# Designing a nanobody against a DUF961 protein

The target is a DUF961 domain-containing protein from Eubacteriales, or possibly one domain of it.

Target sequence: MALKKLNQFNYFDAEGFFSKLKLITVGSTVWKEYGSNVVKGTKLEVVIASDKHRYNSNEGEVVNNMYEKLTVKLPKEMDVPMNVEVKLINPEASIYGEYRNQLSIVAEDVQVVSK

The binder is a 126-residue nanobody (VHH), with starting sequence: EVQLVESGGGLVQAGDSLRLSCTASGRTSDIYIYAWFRQAPGKEREFVSVIRVNSGKTDYADSVRGRFSISADSAKNTVYLQMNSLKPEDTAVYYCAVGLSPYRRMSRRENQYDHWGQGTQVTVSS

In silico complex, binder last:
Amino acid sequence: MALKKLNQFNYFDAEGFFSKLKLITVGSTVWKEYGSNVVKGTKLEVVIASDKHRYNSNEGEVVNNMYEKLTVKLPKEMDVPMNVEVKLINPEASIYGEYRNQLSIVAEDVQVVSK
Amino acid sequence: EVQLVESGGGLVQAGDSLRLSCTASGRTSDIYIYAWFRQAPGKEREFVSVIRVNSGKTDYADSVRGRFSISADSAKNTVYLQMNSLKPEDTAVYYCAVGLSPYRRMSRRENQYDHWGQGTQVTVSS
Repeated sequence: MALKKLNQFNYFDAEGFFSKLKLITVGSTVWKEYGSNVVKGTKLEVVIASDKHRYNSNEGEVVNNMYEKLTVKLPKEMDVPMNVEVKLINPEASIYGEYRNQLSIVAEDVQVVSK
Repeated sequence: EVQLVESGGGLVQAGDSLRLSCTASGRTSDIYIYAWFRQAPGKEREFVSVIRVNSGKTDYADSVRGRFSISADSAKNTVYLQMNSLKPEDTAVYYCAVGLSPYRRMSRRENQYDHWGQGTQVTVSS
């Protein structure tokens, strides 16, 4: 017996990951289906402005993800304000890339955090 | 949860007017967009009109522009569609829909709306 495609079932804890991050909006573009003009929603760019996670790290290594940019795909057309803190609603994510250091992120919605 | 109930449909003659209402209940404080869609027998549901509550901005399908007027009463959680100069081709089930996020764009695409009413029948005879 040989099961196929098991690595696609590697779970990423998106709720846990984002729960300790402060995200600031810095850009927005239209999300379109590849190779067409069909609108799927919005690509929201955010910057990690605060990261309170403790990462497993090598001895002497300081690790955090502050100032990293993330792209969040929203399945709705939205006009989200820029330079504001947001929370992602029902985020889902998967790790990808040659070094497995990138996230593909979809969220149902965003909520602007009030001061 | 949000529930939507349309009313005001009926049988009328060409040239007549009708006013549809759609009243929202439940968690209505998050409603920022009301839209009307319609579905004629054997056809796909199509956009009719949309209004953004706080700005009052509106959009209309070309087929109804100048004849139909959308308005909202936020205090009553109600959207209206005033339909003037009705034509037999306006015969359809009319549906109310809402967009809940303050950042949701007004859209002609039905997949951009969060909750839908049951619909009300409008029949226009010649």

The site centres on the target loop from Pro75 to Pro81, which carries the charged Lys76, Glu77 and Asp79. Nearby lie target Val39 and the strand residues Lys40, Gly41, Asp109 and Val112. The starting binder meets this surface through its third variable loop, CDR3.

Numbering runs sequentially along each chain rather than following an antibody scheme. All structures and outcomes here are computed predictions, not measurements. Each mutant carries replacements in the incumbent, the best binder so far, and is compared with it.

## 1. Position 104

Problem: With p.Arg104Tyr in CDR3, does the binder become less sticky toward the target?

Solution: No, it is predicted to become stickier, and this mutant becomes the incumbent. Arginine rests against target Lys76, whereas tyrosine also reaches Met78. Binder Ser101 gains a hydrogen bond to target Asp109, and binder Tyr103 adds contacts with target Met78 and Val110. A neutral ring plausibly suits the lysine and methionine better than another positive charge does.

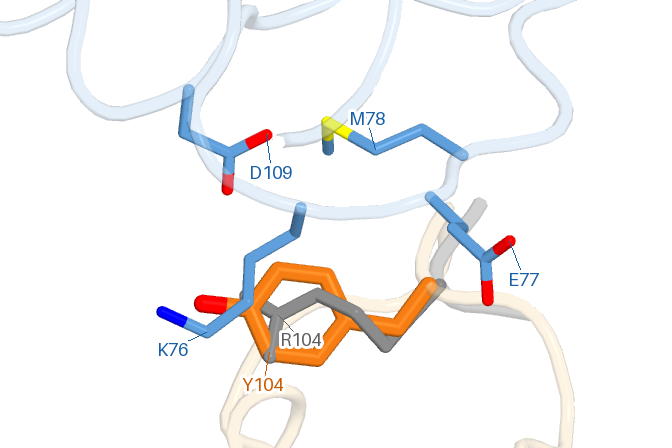
The p.Arg104Tyr replacement near target Lys76, Met78 and Asp109, with the old side chain gray, the new one orange and target residues blue. In every panel, a dashed line is a polar contact in that particular model; the text goes by what most predictions agree on, which may be fewer bonds.

## 2. Positions 103 and 107

Problem: Gain, loss or no change from p.Tyr103Arg with p.Ser107Gly, both in CDR3?

Solution: A large predicted loss, with no reliable placement on the target. In the incumbent, Tyr103 lies against nonpolar target residues including Val80, Pro81 and Val112, while Ser107 hydrogen-bonds to target Glu77. Arginine probably suits that patch poorly and glycine has no hydroxyl, but their effects cannot be separated.

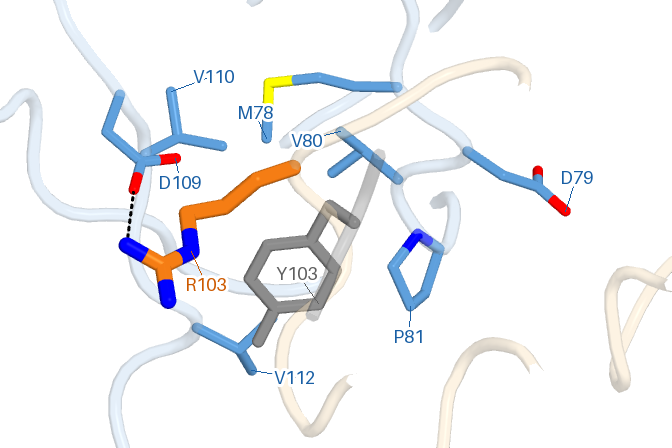
The p.Tyr103Arg replacement near target Val80, Pro81 and Val112.

## 3. Positions 105 and 112

Problem: Does p.Arg105His with p.Gln112Trp, both in CDR3, weaken or strengthen the association?

Solution: It greatly weakens the modelled association, leaving the binding geometry uncertain. The incumbent's Arg105 forms a salt bridge with target Asp79, and its Gln112 hydrogen-bonds to the target Glu77 backbone. Short, mostly neutral histidine may lose the bridge, and tryptophan may crowd the loop.

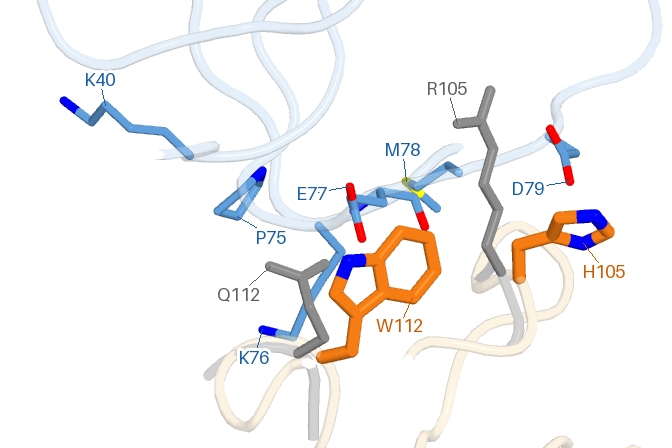
The p.Arg105His and p.Gln112Trp replacements laid onto the earlier design's pose, near target Lys76, Glu77 and Asp79.

## 4. Position 113

Problem: Would the CDR3 mutant p.Tyr113Arg be preferred over the incumbent?

Solution: No, the incumbent is predicted to bind better. Either residue only grazes target Lys76, yet binder Tyr103 loses its contacts with target Met78 and Val110. The effect may be indirect, through the shape of CDR3.

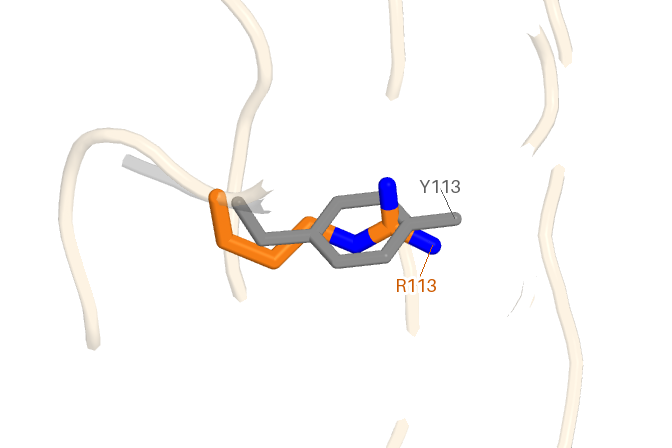
The p.Tyr113Arg replacement, with no target residue close enough to draw.

## 5. Positions 105 and 109

Problem: How would you characterise the impact of p.Arg105His with p.Arg109His, both in CDR3?

Solution: The modelled bound state is strongly destabilised, and no trustworthy arrangement emerges. The incumbent's Arg105 bridges to target Asp79, and its Arg109 touches target Val39. Both His105 mutants fare badly, which casts suspicion on that replacement, though neither isolates it.

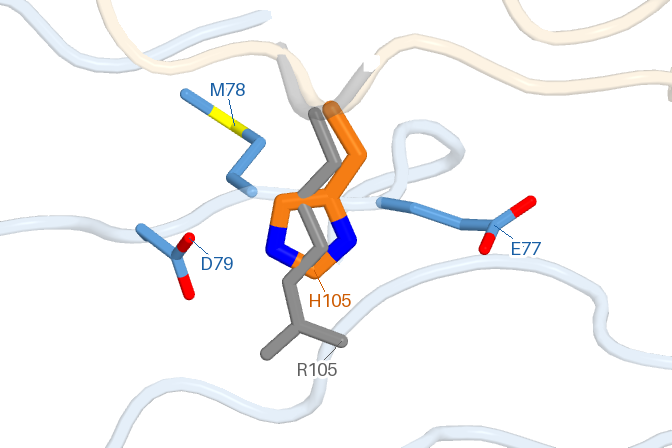
The p.Arg105His replacement near target Glu77, Met78 and Asp79.

## 6. Positions 105 and 114

Problem: Suppose p.Arg105Lys and p.Asp114Gln are introduced into CDR3. What happens to binding?

Solution: It is predicted to improve, making this the incumbent. Lysine, also long and positive, keeps arginine's backbone hydrogen bond to target Glu77, contact with Met78 and salt bridge to Asp79. Binder position 114 trades a salt bridge with target Lys76 for simple contact.

Binder Tyr104 now hydrogen-bonds to target Asp109, as Ser101 ceases to, and binder Arg109 bonds to the target Lys40 backbone. Binder Tyr103 loses touch with target Met78 and Val80. Neither replacement can be credited alone.

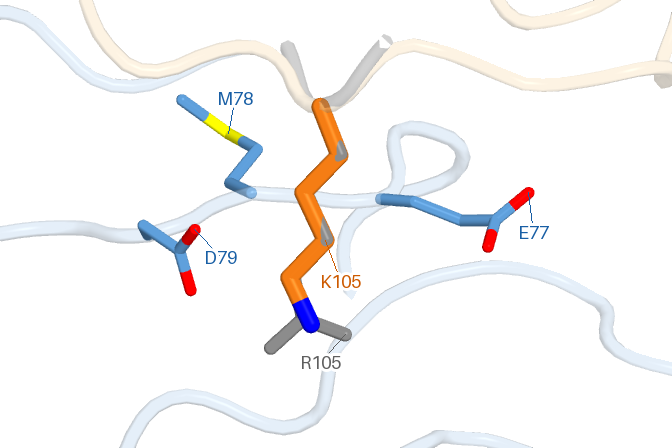
The p.Arg105Lys replacement near target Glu77, Met78 and Asp79.

## 7. Positions 103 and 104

Problem: With p.Tyr103Arg and p.Tyr104Asp in CDR3, does the binder become less sticky?

Solution: Yes, far less sticky in the prediction, which cannot place it reliably. The incumbent's Tyr103 covers target Pro81 and Val112, while its Tyr104 meets target Lys76, Met78 and Asp109. Both rings give way to charges, and the new aspartate might also repel target Asp109.

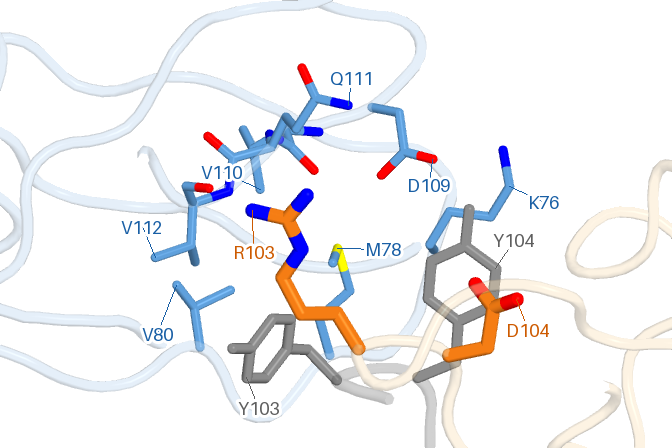
The p.Tyr103Arg and p.Tyr104Asp replacements laid onto the earlier design's pose, near target Met78, Asp109 and Val112.

## 8. Positions 31 and 111

Problem: Gain, loss or no change from p.Ile31Val in CDR1 with p.Asn111Gly in CDR3?

Solution: Essentially no predicted change, so the incumbent stays. Neither residue at binder position 31 makes lasting target contact. Asparagine brushes target Pro75 and Lys76, and glycine only Pro75, so there seems little to lose.

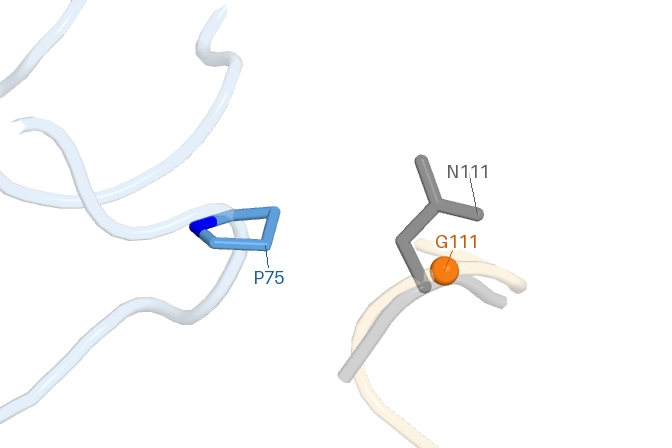
The p.Asn111Gly replacement near target Pro75.

## 9. Positions 109 and 111

Problem: Does p.Arg109Leu with p.Asn111Thr, both in CDR3, weaken or strengthen the association?

Solution: It strengthens the modelled association, and the mutant becomes the incumbent. Leucine keeps contact with target Lys40 but gives up arginine's salt bridge to Glu77 and hydrogen bonds to the Val39 and Lys40 backbone.

Where asparagine only brushed the target, threonine sits against Pro75, hydrogen-bonds to its backbone and adds a backbone hydrogen bond with Lys76. Closer contact with target Glu77 also passes from binder Gln112 to Ser107. Threonine's bonds may outweigh arginine's, though the replacements are tested together.

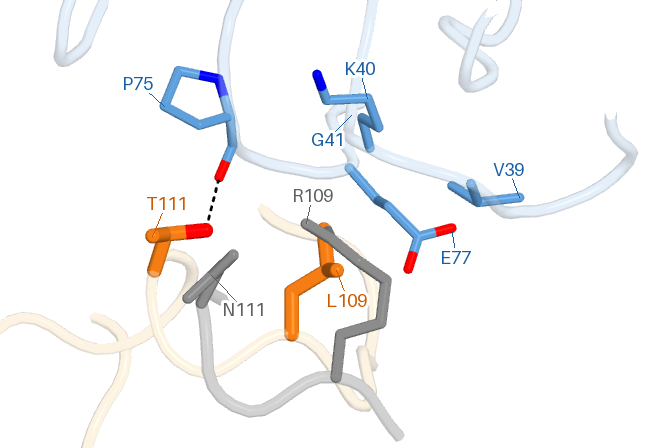
The p.Arg109Leu and p.Asn111Thr replacements near target Lys40, Pro75 and Glu77.

## 10. Position 108

Problem: Would the CDR3 mutant p.Arg108Glu be preferred over the incumbent?

Solution: No, they are predicted to bind about equally. Both side chains merely skim target Glu77, which probably explains why even a charge reversal is tolerated.

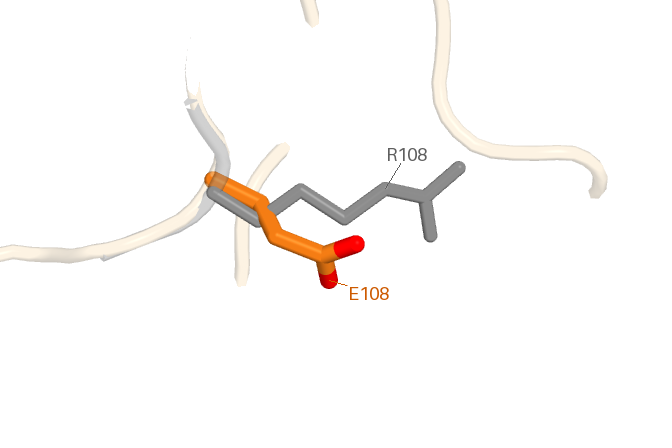
The p.Arg108Glu replacement, with no target residue close enough to draw.

## 11. Position 55

Problem: How would you characterise the impact of p.Ser55Asn in CDR2?

Solution: The computed bound state is essentially unaltered, and the incumbent remains. Neither small polar residue makes sustained contact with the target.

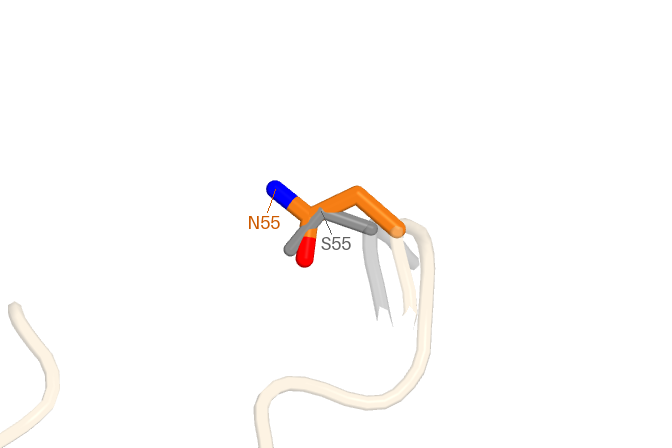
The p.Ser55Asn replacement, with no target residue within drawing range.

## 12. Position 107

Problem: Suppose p.Ser107Thr is introduced into CDR3. What happens to binding?

Solution: It is predicted to weaken. Threonine touches and hydrogen-bonds to target Glu77 just as serine does, and binder Leu109 even gains contact with that glutamate. The contacts do not explain the loss.

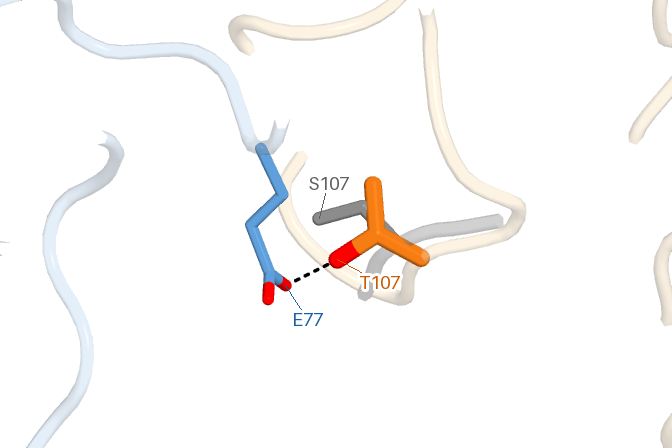
The p.Ser107Thr replacement beside target Glu77.

## 13. Positions 103 and 105

Problem: With p.Tyr103Phe and p.Lys105Ser in CDR3, does the binder become less sticky?

Solution: Yes, much less sticky by prediction, with no dependable binding arrangement. Phenylalanine retains the ring that met target Pro81 and Val112, but serine cannot reproduce lysine's salt bridge to target Asp79. Serine is the likelier cause, although tyrosine's hydroxyl could matter too.

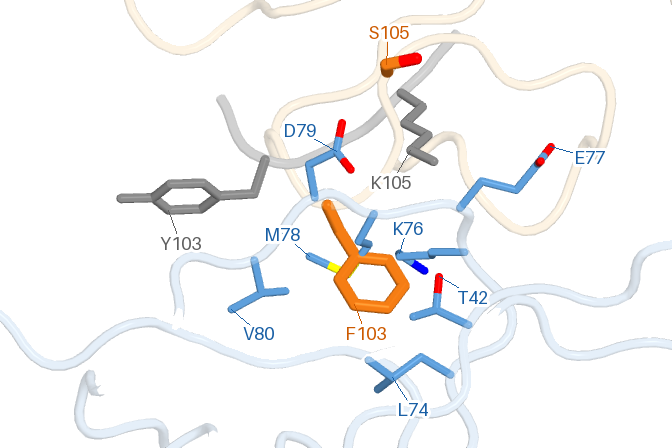
The p.Tyr103Phe and p.Lys105Ser replacements laid onto the earlier design's pose, near target Glu77, Asp79 and Val80.

## 14. Position 111

Problem: Gain, loss or no change from p.Thr111Val in CDR3?

Solution: A predicted loss. Valine still touches target Pro75, but the hydrogen bonds with Pro75 and Lys76 disappear. Valine has nearly threonine's shape, with a methyl in place of the hydroxyl, so the hydroxyl appears to be what counts.

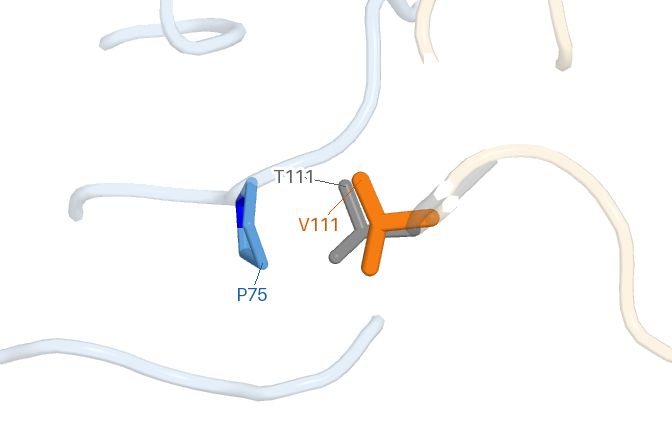
The p.Thr111Val replacement beside target Pro75.

## 15. Position 103

Problem: Does p.Tyr103Ser in CDR3 weaken or strengthen the association?

Solution: It weakens the predicted association greatly. The backbone hydrogen bond with target Asp79 survives, but the contacts with Pro81 and Val112 vanish. This single replacement suggests that covering the nonpolar patch matters, and that backbone pairing is not enough.

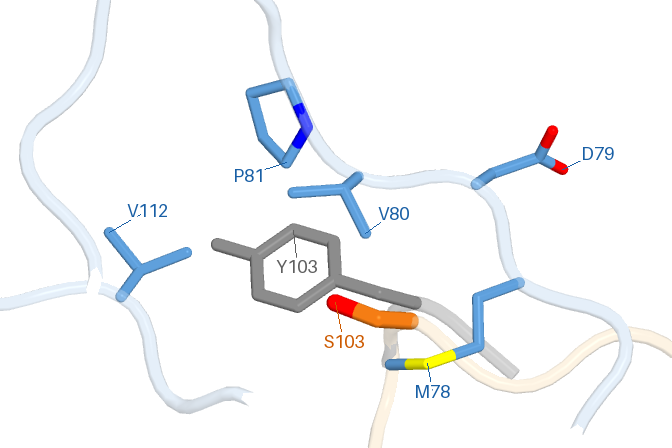
The p.Tyr103Ser replacement near target Asp79, Pro81 and Val112.

## 16. Positions 108 and 112

Problem: Would the CDR3 mutant with p.Arg108Tyr and p.Gln112Asp be preferred over the incumbent?

Solution: No, the incumbent is predicted to bind far better, and the mutant's placement is uncertain. Binder Arg108 is peripheral, whereas Gln112 lies against target Lys76 and hydrogen-bonds to the Glu77 backbone. Aspartate, shorter and negative near that glutamate, is the more plausible cause, but tyrosine is untested alone.

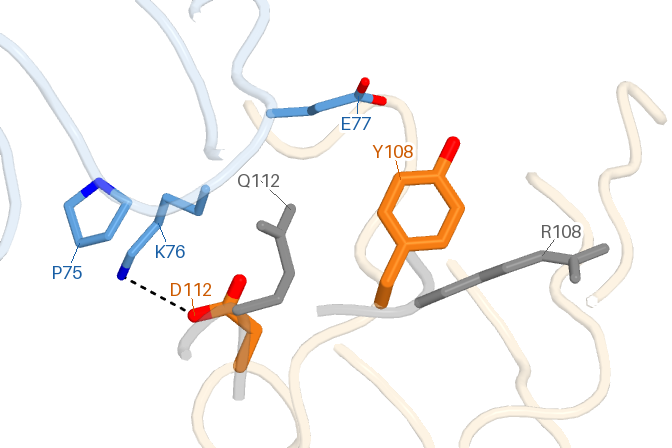
The p.Arg108Tyr and p.Gln112Asp replacements near target Pro75, Lys76 and Glu77.

## 17. Positions 57 and 108

Problem: How would you characterise the impact of p.Lys57Ser in CDR2 with p.Arg108Glu in CDR3?

Solution: The modelled bound state is about as stable as before, so the incumbent stays. Binder position 57 has no persistent target contact either way, and position 108 again only skims target Glu77.

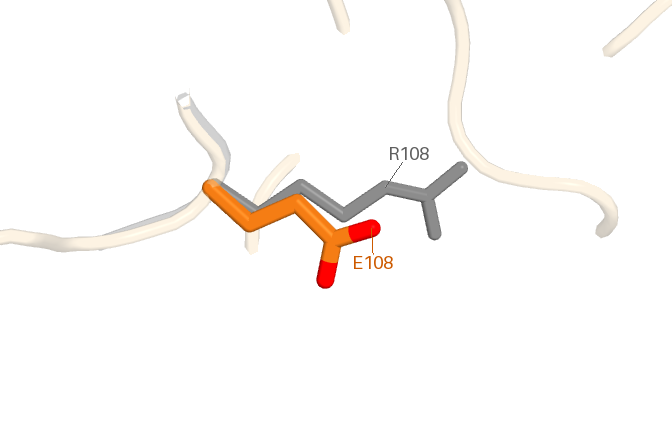
The p.Arg108Glu replacement, with no target residue near enough to show.

## What this target wants from a binder

The best design is mutant 9, carrying p.Arg104Tyr, p.Arg105Lys, p.Arg109Leu, p.Asn111Thr and p.Asp114Gln. It is predicted to bind far better than the starting nanobody, with a confidently modelled interface.

Final sequence: EVQLVESGGGLVQAGDSLRLSCTASGRTSDIYIYAWFRQAPGKEREFVSVIRVNSGKTDYADSVRGRFSISADSAKNTVYLQMNSLKPEDTAVYYCAVGLSPYYKMSRLETQYQHWGQGTQVTVSS

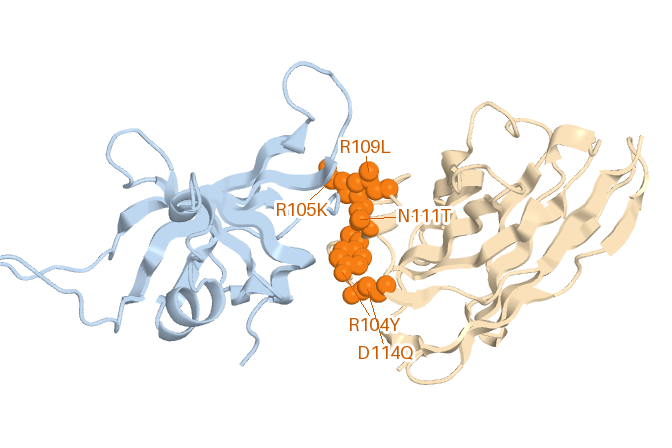
The whole final complex, with the target pale blue, the binder pale orange and side chains that differ from the start as orange spheres.

The predictions favor a CDR3 that pairs its backbone with target Glu77 and Asp79, through binder positions 105 and 103. They favor tyrosine at 103 to cover target Pro81 and Val112, and at 104 to meet target Lys76, Met78 and Asp109. Binder position 105 appears to need a long positive side chain facing target Asp79.

Along the same target loop, the favored hydrogen-bonding residues are binder Ser107 for target Glu77, Thr111 for the Pro75 backbone and Gln112 for the Glu77 backbone. Leucine serves at binder position 109, against target Lys40. Binder positions 31, 55, 57 and 108 show little predicted sensitivity in the mutants that leave the main contacts intact.

The predictions argue against the binder replacements Ser103, Thr107, Val111 and Arg113, each tested alone. On the less certain evidence of paired replacements, they also disfavor arginine at 103, aspartate at 104, histidine or serine at 105, and tryptophan or aspartate at 112.